A binder for this site on a eumetazoan dynein heavy chain coiled coil stalk domain-containing protein faces a mixed chemical problem. The surface is largely helical, with hydrophobic side chains lying among acidic ones, so a partner must cover nonpolar patches without leaving buried charges uncompensated.

The target sequence was: MALTNLLISQIIEKESKEVEATSELVRKDEAAANIQAAEAQALKDECEADLAEAIPALEAAMSALNTLKPADITIVKSMANPPAGVKLVMSAVCVMKDIKPEKVNDPGGTGKKILDFWGPSKKLLGDMTFLTSLKEYDRDNISL

The starting design, a 71-residue minibinder with two helices at the interface, was: SSKDKKKKELKVTAILQAVVAFFLKIAIRKILKKSDSKKALKKAKAMIKLLKAIAKEHKKTKKELKKLDKS

Here is the predicted structure of the unmutated complex.
């Protein structure tokens, strides 16, 4: 009688500790997931705020898009030493189109490779479909 | 003339900046609407930095055009 009660008590205590350990693991996993969700939401809120700040500084581009001609693209492609503003805007086109930068030698002579978007940008500007691809980008990406 | 060539280059640059900024904005909004992953949101944040930099360069380009029109 007393030995049987001791064994039952030991089994119950072991099962209670296992349930408590499992509950703690689930609680930690839920807390980690909540932290990840909060970080993603904070980054999304930051992106929305930053985007709203940028929009008032930009002119509507639809009429400007219709004024771009192939000759204008040739002017940009032919720049031997493009200004930083031209390089910047073409790097954005590469990012939008998922075109990877090239690794090139650092012009500062460090022996290190740096990421360069101008090489890929010139190839894109030489593509006769470049203007059409910009105009169609909006239609192709609306469903995203 | 050298001034006329510079003016034409600046005009083309300004148009390209406005067009690319417009499509970059659309791309960013699509990512923000469709995704909650941190990887996609970090890409969107980088694209917003590009958009802000392009807007800054656009103001500089328009200001330089105004200077050429005065002279």
């Amino acid at each position: 009688m007393a030995l049987t009660n001791l064994l039952i008590s030991q089994i119950i205590e072991k099962e209670s500790k296992e349930v408590e350990a499992t509950s703690e693991l689930v609680r930690k996993d839920e807390a980690a997931a909540n932290i990840q969700a909060a970080e993603a939401q904070a980054l999304k809120d930051e992106c929305e705020a930053d985007l709203a700040e940028a929009i008032p500084a930009l002119e509507a581009a639809m009429s400007a898009l219709n004024t771009l001609k192939p000759a204008d693209i040739t002017i940009v492609k032919s720049m031997a030493n493009p200004p930083a503003g031209v390089k910047l805007v073409m790097s954005a086109v590469c990012v939008m189109k998922d075109i990877k930068p090239e690794k090139v030698n650092d012009p500062g002579g460090t022996g290190k490779k740096i990421l360069d978007f101008w090489g890929p940008s010139k190839k894109l500007l030489g593509d006769m479909t470049f203007l059409t691809s910009l105009k169609e980008y909006d239609r192709d990406n609306i469903s995203l | 003339s050298s001034k006329d060539k510079k003016k034409k280059e600046l005009k083309v640059t300004a148009i390209l900046q406005a067009v690319v900024a417009f499509f970059l904005k659309i791309a960013i909004r699509k990512i923000l609407k469709k995704s909650d992953s941190k990887k996609a949101l970090k890409k969107a944040k980088a694209m917003i930095k590009l958009l802000k930099a392009i807007a800054k360069e656009h103001k500089k380009t328009k200001k330089e055009l105004k200077k050429l029109d005065k002279s």

All structures and changes in binding described here were predicted by computation, not observed experimentally. A script chose the swaps, and each variant was compared with the reference, the best design so far. Swaps were carried forward only when a variant scored above it.

## Variant 1: L50I

Binder L50, in helix 2, rested against target A92 and V95. Swapping it for isoleucine was expected to reduce affinity. I50 only grazed A92 and lost V95, suggesting that branching nearer the backbone fitted this hydrophobic patch less well.

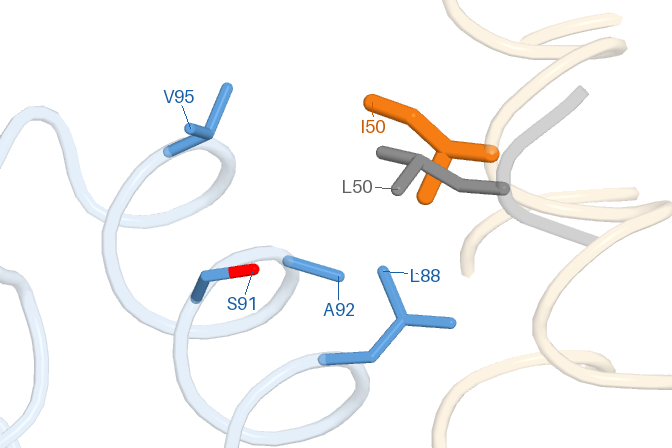
L50I near target L88, S91, A92 and V95, with the old side chain gray, the new one orange and target residues blue. Each close-up shows one of several predicted models, with close polar atoms joined by dashes; the text goes by what most predictions agree on, which may be fewer bonds.

## Variant 2: A53K/K62Q

In binder helix 2, A53 touched target L88, while K62 had no stable partner. The variant scored level with the reference. K53 still met L88, plausibly through its hydrocarbon stem, and Q62 remained unengaged.

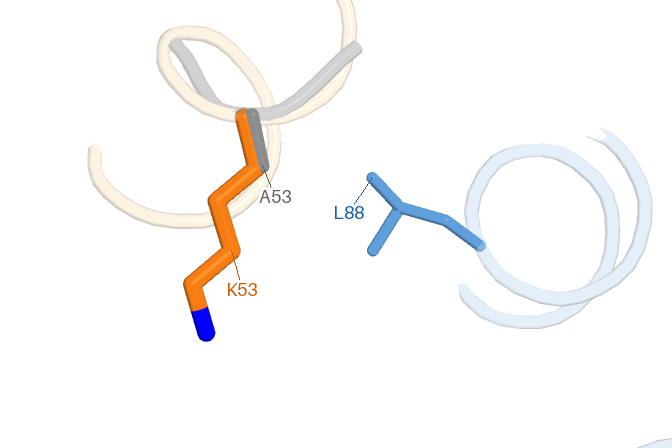
A53K beside target L88.

## Variant 3: L16M/K38N

Binder L16, in helix 1, contacted target V76 and V89, and K38, in helix 2, formed a salt bridge with target E39. The modelled interface deteriorated. M16 reached target L68, V89 and F130, while N38 touched A40 and lacked the bridge. Either the altered packing or the missing charge could have been responsible.

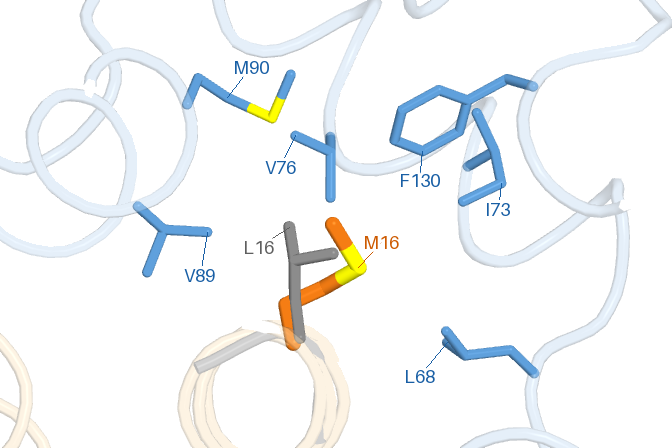
L16M among target L68, V76, V89 and F130.

## Variant 4: K34R

Binder K34, in helix 1, just brushed target L144. Arginine left the predicted affinity about unchanged. It found no lasting contact, consistent with a peripheral position.

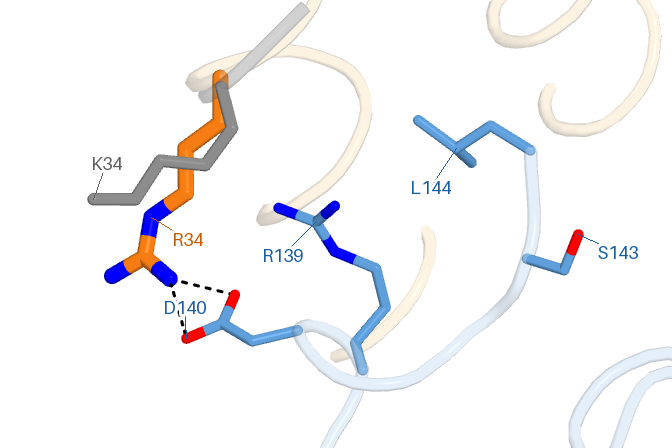
K34R near target R139, D140, S143 and L144.

## Variant 5: K45R/I54W

In binder helix 2, K45 bridged to target E46 and D50, and I54 lay against target L88 and V89. This pair of swaps scored below the reference. R45 kept E46 and met target L43 but lost D50, while W54 retained only V89. The bulky indole may have fitted poorly, although its effect was not separated from that of the lost bridge.

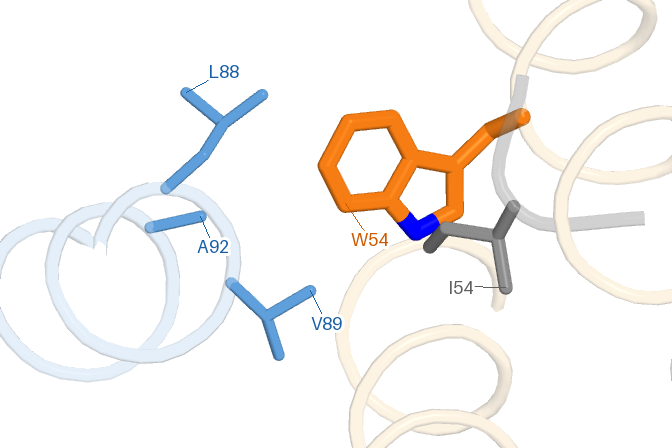
I54W beside target L88, V89 and A92.

## Variant 6: L32W

Binder L32, in helix 1, touched target C47 and E48 and made a backbone hydrogen bond to K44. The tryptophan variant was comparable by the score. The binder shifted, placing W32 against target A40 and K44, so new contacts may have offset those surrendered.

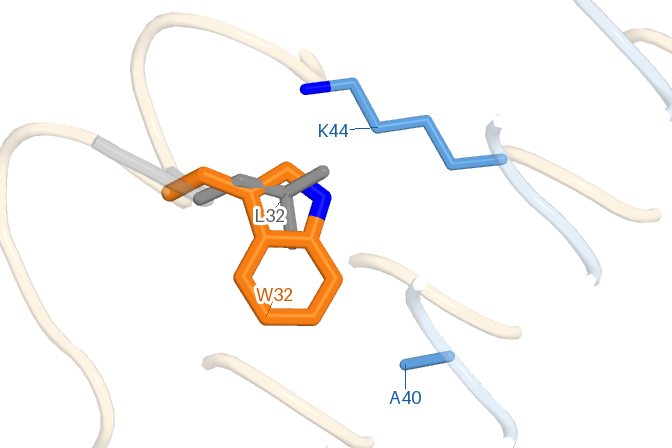
L32W near target A40 and K44, with the old binder overlaid on the new pose.

## Variant 7: D36E

Binder D36, in the connecting loop, formed a salt bridge with target K44. Lengthening it made little difference to the score. E36 lost the bridge and only skimmed target A40, suggesting that this ion pair contributed little.

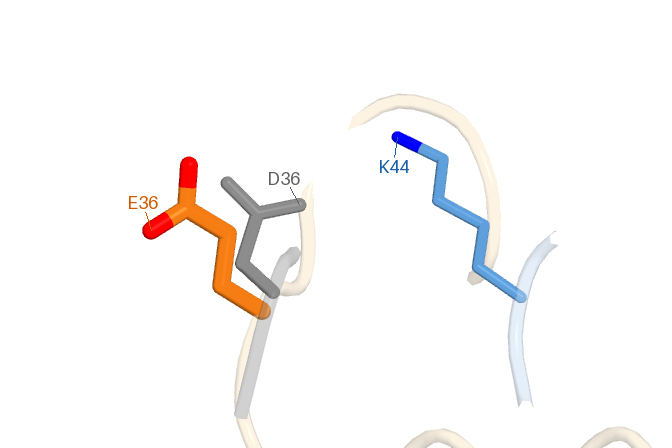
D36E beside target K44.

## Variant 8: K8R/V19I

In binder helix 1, K8 touched target I75, and V19 sat among target A64, L65 and L68. The variant was inferior by the score. Both new residues kept the same partners, so the contacts did not explain the decline.

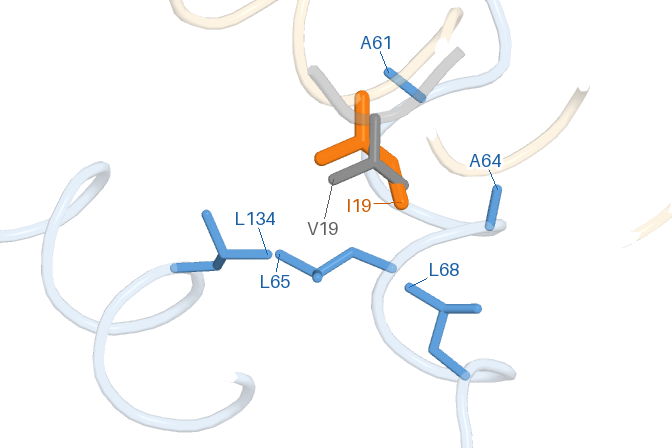
V19I among target A61, A64, L65, L68 and L134.

## Variant 9: K25H/L32Q

In binder helix 1, K25 met target I55, while L32 engaged target K44, C47 and E48. Predicted affinity stayed similar. H25 lay against target L51 and L58, whereas Q32 made only glancing contacts. A gain at one position might have masked a loss at the other.

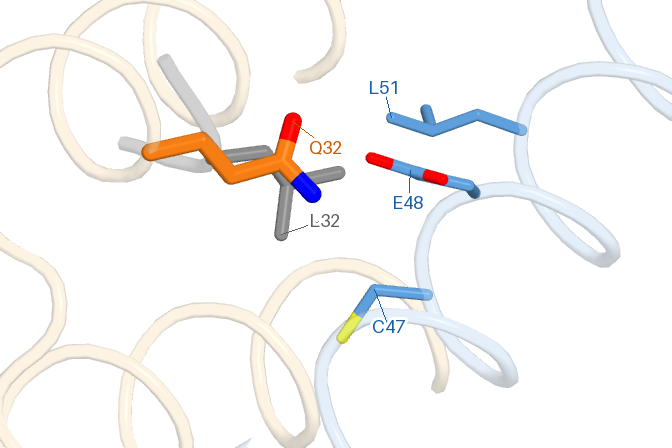
L32Q near target C47, E48 and L51.

## Variant 10: K43R/K52S

Both lysines in binder helix 2 formed salt bridges, K43 with target D98 and K52 with target D50 and E53. The variant scored on a par with the reference. R43 preserved its bridge and added a hydrogen bond to the target V95 backbone, while S52 scarcely reached D50. The K52 bridges thus appeared either dispensable or compensated.

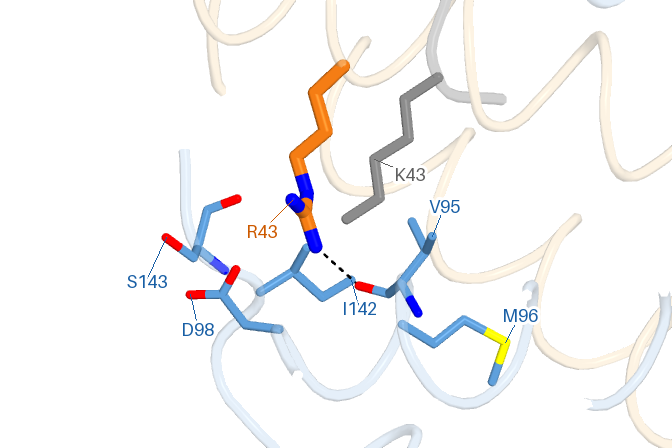
R43 replacing K43 (K43R) near target V95, M96 and D98.

## Variant 11: K42Y

Binder K42, in helix 2, made marginal contact with target L43. With tyrosine, the modelled interface neither improved nor deteriorated appreciably. The ring settled against L43, but covering this one side chain apparently offered little net benefit.

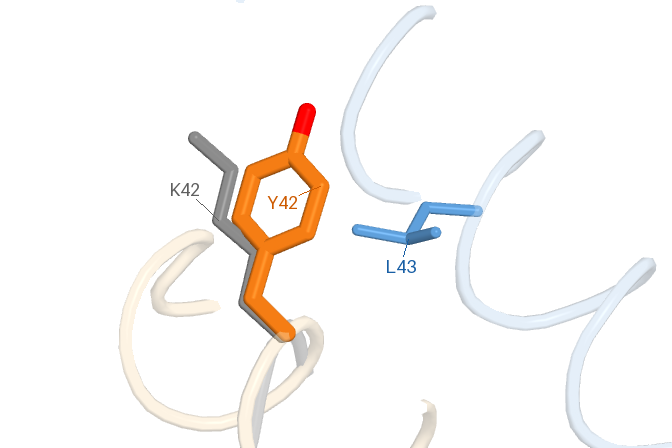
K42Y beside target L43.

## Variant 12: V12E/K52A

Binder V12, in helix 1, lay against target D72, and K52, in helix 2, paired with target D50 and E53. The variant scored far below the reference. The binder moved, leaving E12 among target I75, V76 and M79 and A52 with almost no contact, while binder V19 lost target A64 and L65. Because removing K52 had been tolerated in variant 10, the likelier cause was a carboxylate in hydrophobic surroundings near acidic D72, though V12E was not tested alone.

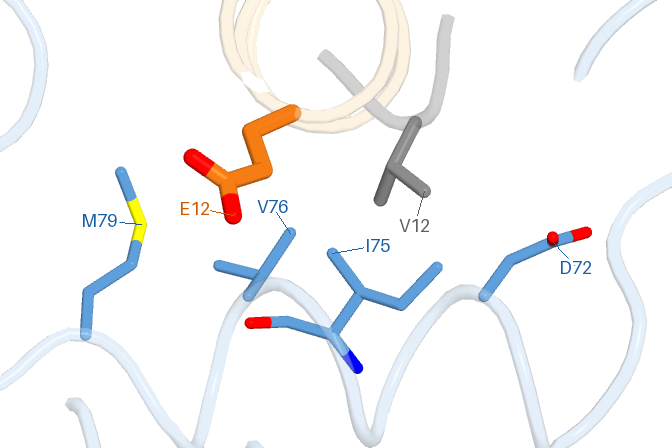
V12E among target D72, I75, V76 and M79.

## Variant 13: K43M

This swap removed the charge of binder K43, the partner of target D98. It was expected to reduce affinity. M43 had no persistent contact, and binder L50 lost target V95. Given the earlier tolerance of arginine, a cation seemed useful here, although variant 9 had lost the same bridge without a net penalty.

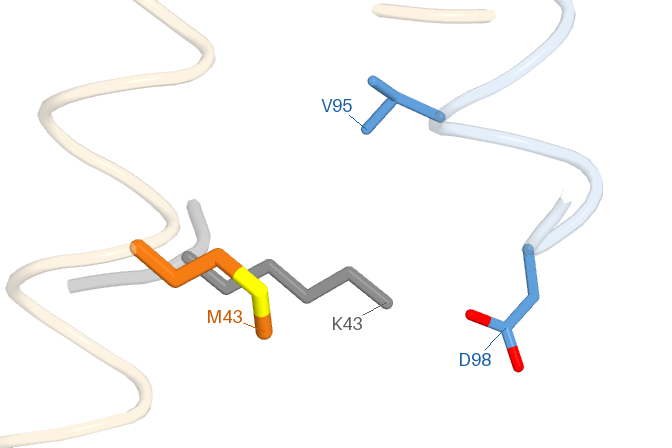
K43M near target V95 and D98.

## Variant 14: T61Y

Binder T61, late in helix 2, had no regular contact with the target. Tyrosine was expected to enhance affinity, and this variant became the reference. Y61 lightly touched target P83, G85 and V86. Elsewhere, binder K8 gained a bridge to target D72, and binder V12 and L16 met target L68, although some contacts with target A64, V89 and V93 disappeared. The ring may have helped by adjusting how neighbouring helix 1 was seated.

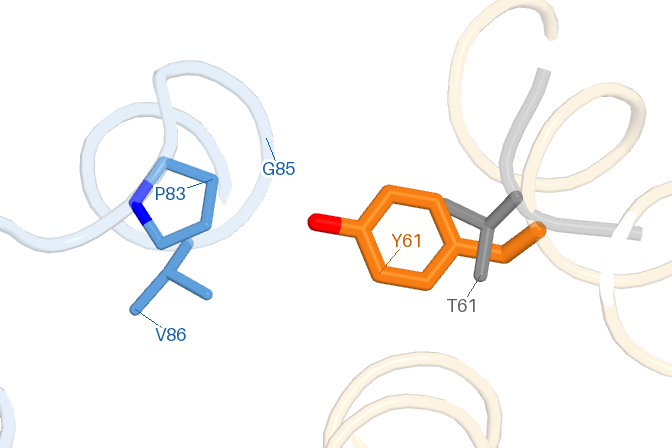
T61Y near target P83, G85 and V86.

## Variant 15: K43W/K59Y

In helix 2 of the new reference, binder K43 no longer had a stable partner, and K59 only brushed target I55. The two aromatic swaps scored about even with it. Neither ring engaged the target consistently. Replacing K43 perhaps cost little this time because its bridge was already absent.

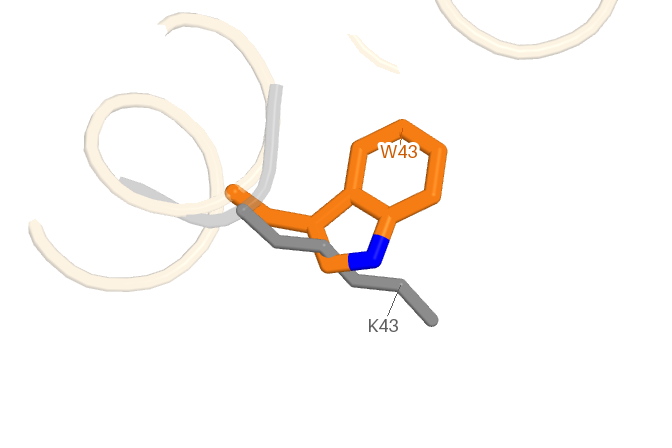
K43W with the old binder overlaid on the new pose and no target residue close enough to draw.

## Variant 16: A46L

Binder A46, in helix 2, lacked a lasting target contact. Leucine was equivalent by the score. It reached target V95, a chemically compatible partner, but the added packing was apparently too modest to matter.

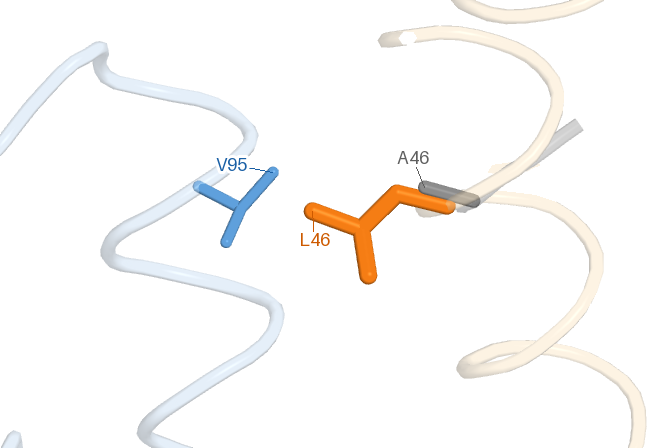
A46L beside target V95.

## Variant 17: K62E

Binder K62, in helix 2, was also unengaged. Reversing its charge was expected to leave affinity much the same. E62 acquired no partner, probably remaining exposed to solvent.

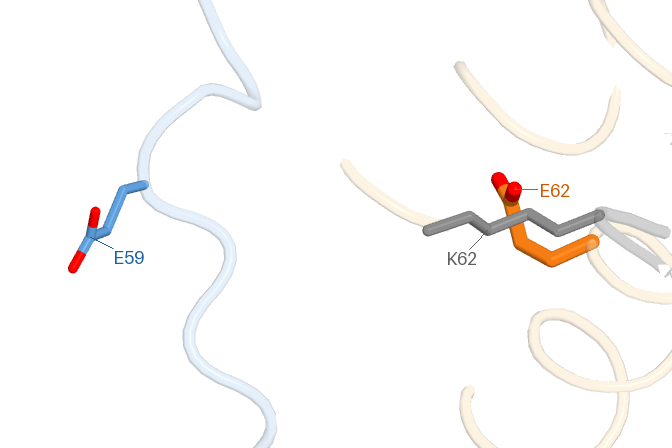
K62E with target E59.

## Variant 18: R29H/I48L

Binder R29, in helix 1, touched target L51, and I48, in helix 2, contacted target C47, D50 and L51. The modelled interface improved, and both swaps joined T61Y in the reference. H29 lay against target K44 and hydrogen-bonded to E48, while L48 met target E46 and C47. Binder K25 gained a salt bridge to target E48 and F22 gained target L58, whereas binder I28 and L32 gave up contacts. Better polar pairing around target E48 offered a plausible explanation, but neither swap could be credited alone.

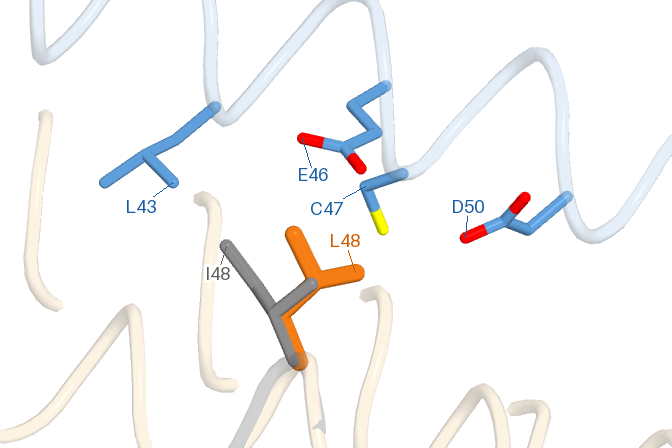
I48L near target L43, E46, C47 and D50, with the old binder overlaid on the new pose.

## Variant 19: F23I/I26M

In binder helix 1, F23 contacted target M62, M96, Y137 and R139, and I26 also touched R139. The variant scored close to the reference. I23 met target M96, L134 and Y137, while M26 grazed D138, suggesting that an aliphatic side chain could stand in for the ring.

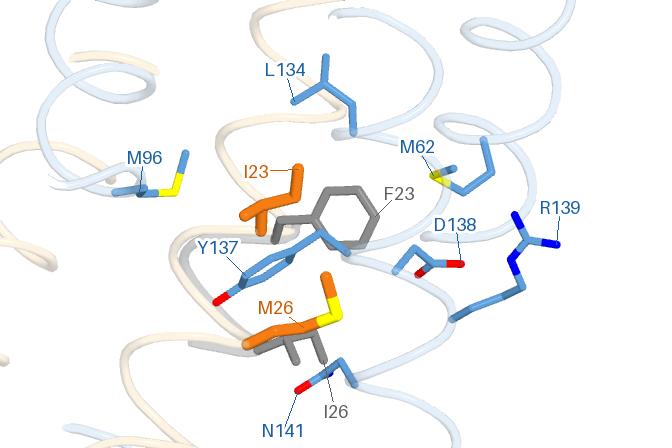
F23I/I26M near target M62, M96, L134, Y137, D138 and R139.

## What the target favored

The best design was variant 18, carrying R29H/I48L/T61Y. It was far superior to the start by the score, and its interface was predicted with confidence.

Its sequence was: SSKDKKKKELKVTAILQAVVAFFLKIAIHKILKKSDSKKALKKAKAMLKLLKAIAKEHKKYKKELKKLDKS

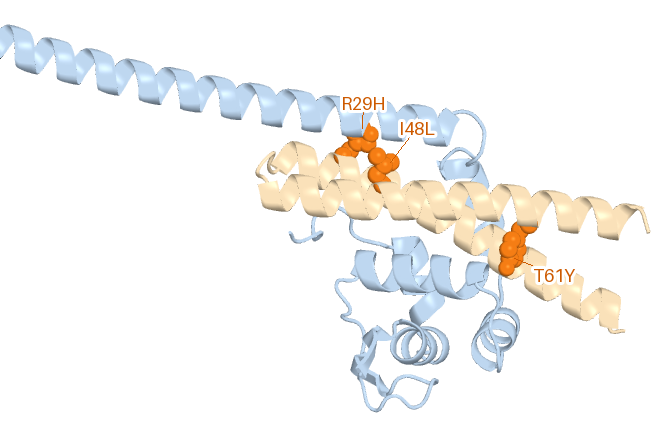
The final complex, with the target pale blue, the binder pale orange and the R29H/I48L/T61Y side chains as orange spheres.

The predictions favored a hydrophobic face spanning both binder helices. In helix 1, aliphatic V12, I15, L16 and V19 covered the target surface around L65 and L68, while position 23 accepted aromatic or aliphatic bulk against target M96 and Y137. In helix 2, M47, L50 and I54 covered target L88, V89, A92 and V95, with leucine preferred over isoleucine at 50. Tyrosine at binder position 61, beside target G85, was the only improvement isolated to one swap, whereas H29 and L48 were favored as a pair. Around this face, binder lysines 8, 25, 43, 45 and 52 paired with target carboxylates, although not every bridge appeared necessary.

The predictions most strongly disfavored V12E/K52A, arguing against an acid at binder position 12. They also disfavored K43M in the starting design and the combinations L16M/K38N, K45R/I54W and K8R/V19I, so even conservative swaps in the hydrophobic face warranted caution. Extra packing at binder positions 42 and 46, like changes at peripheral 34 and 62, offered no clear predicted gain.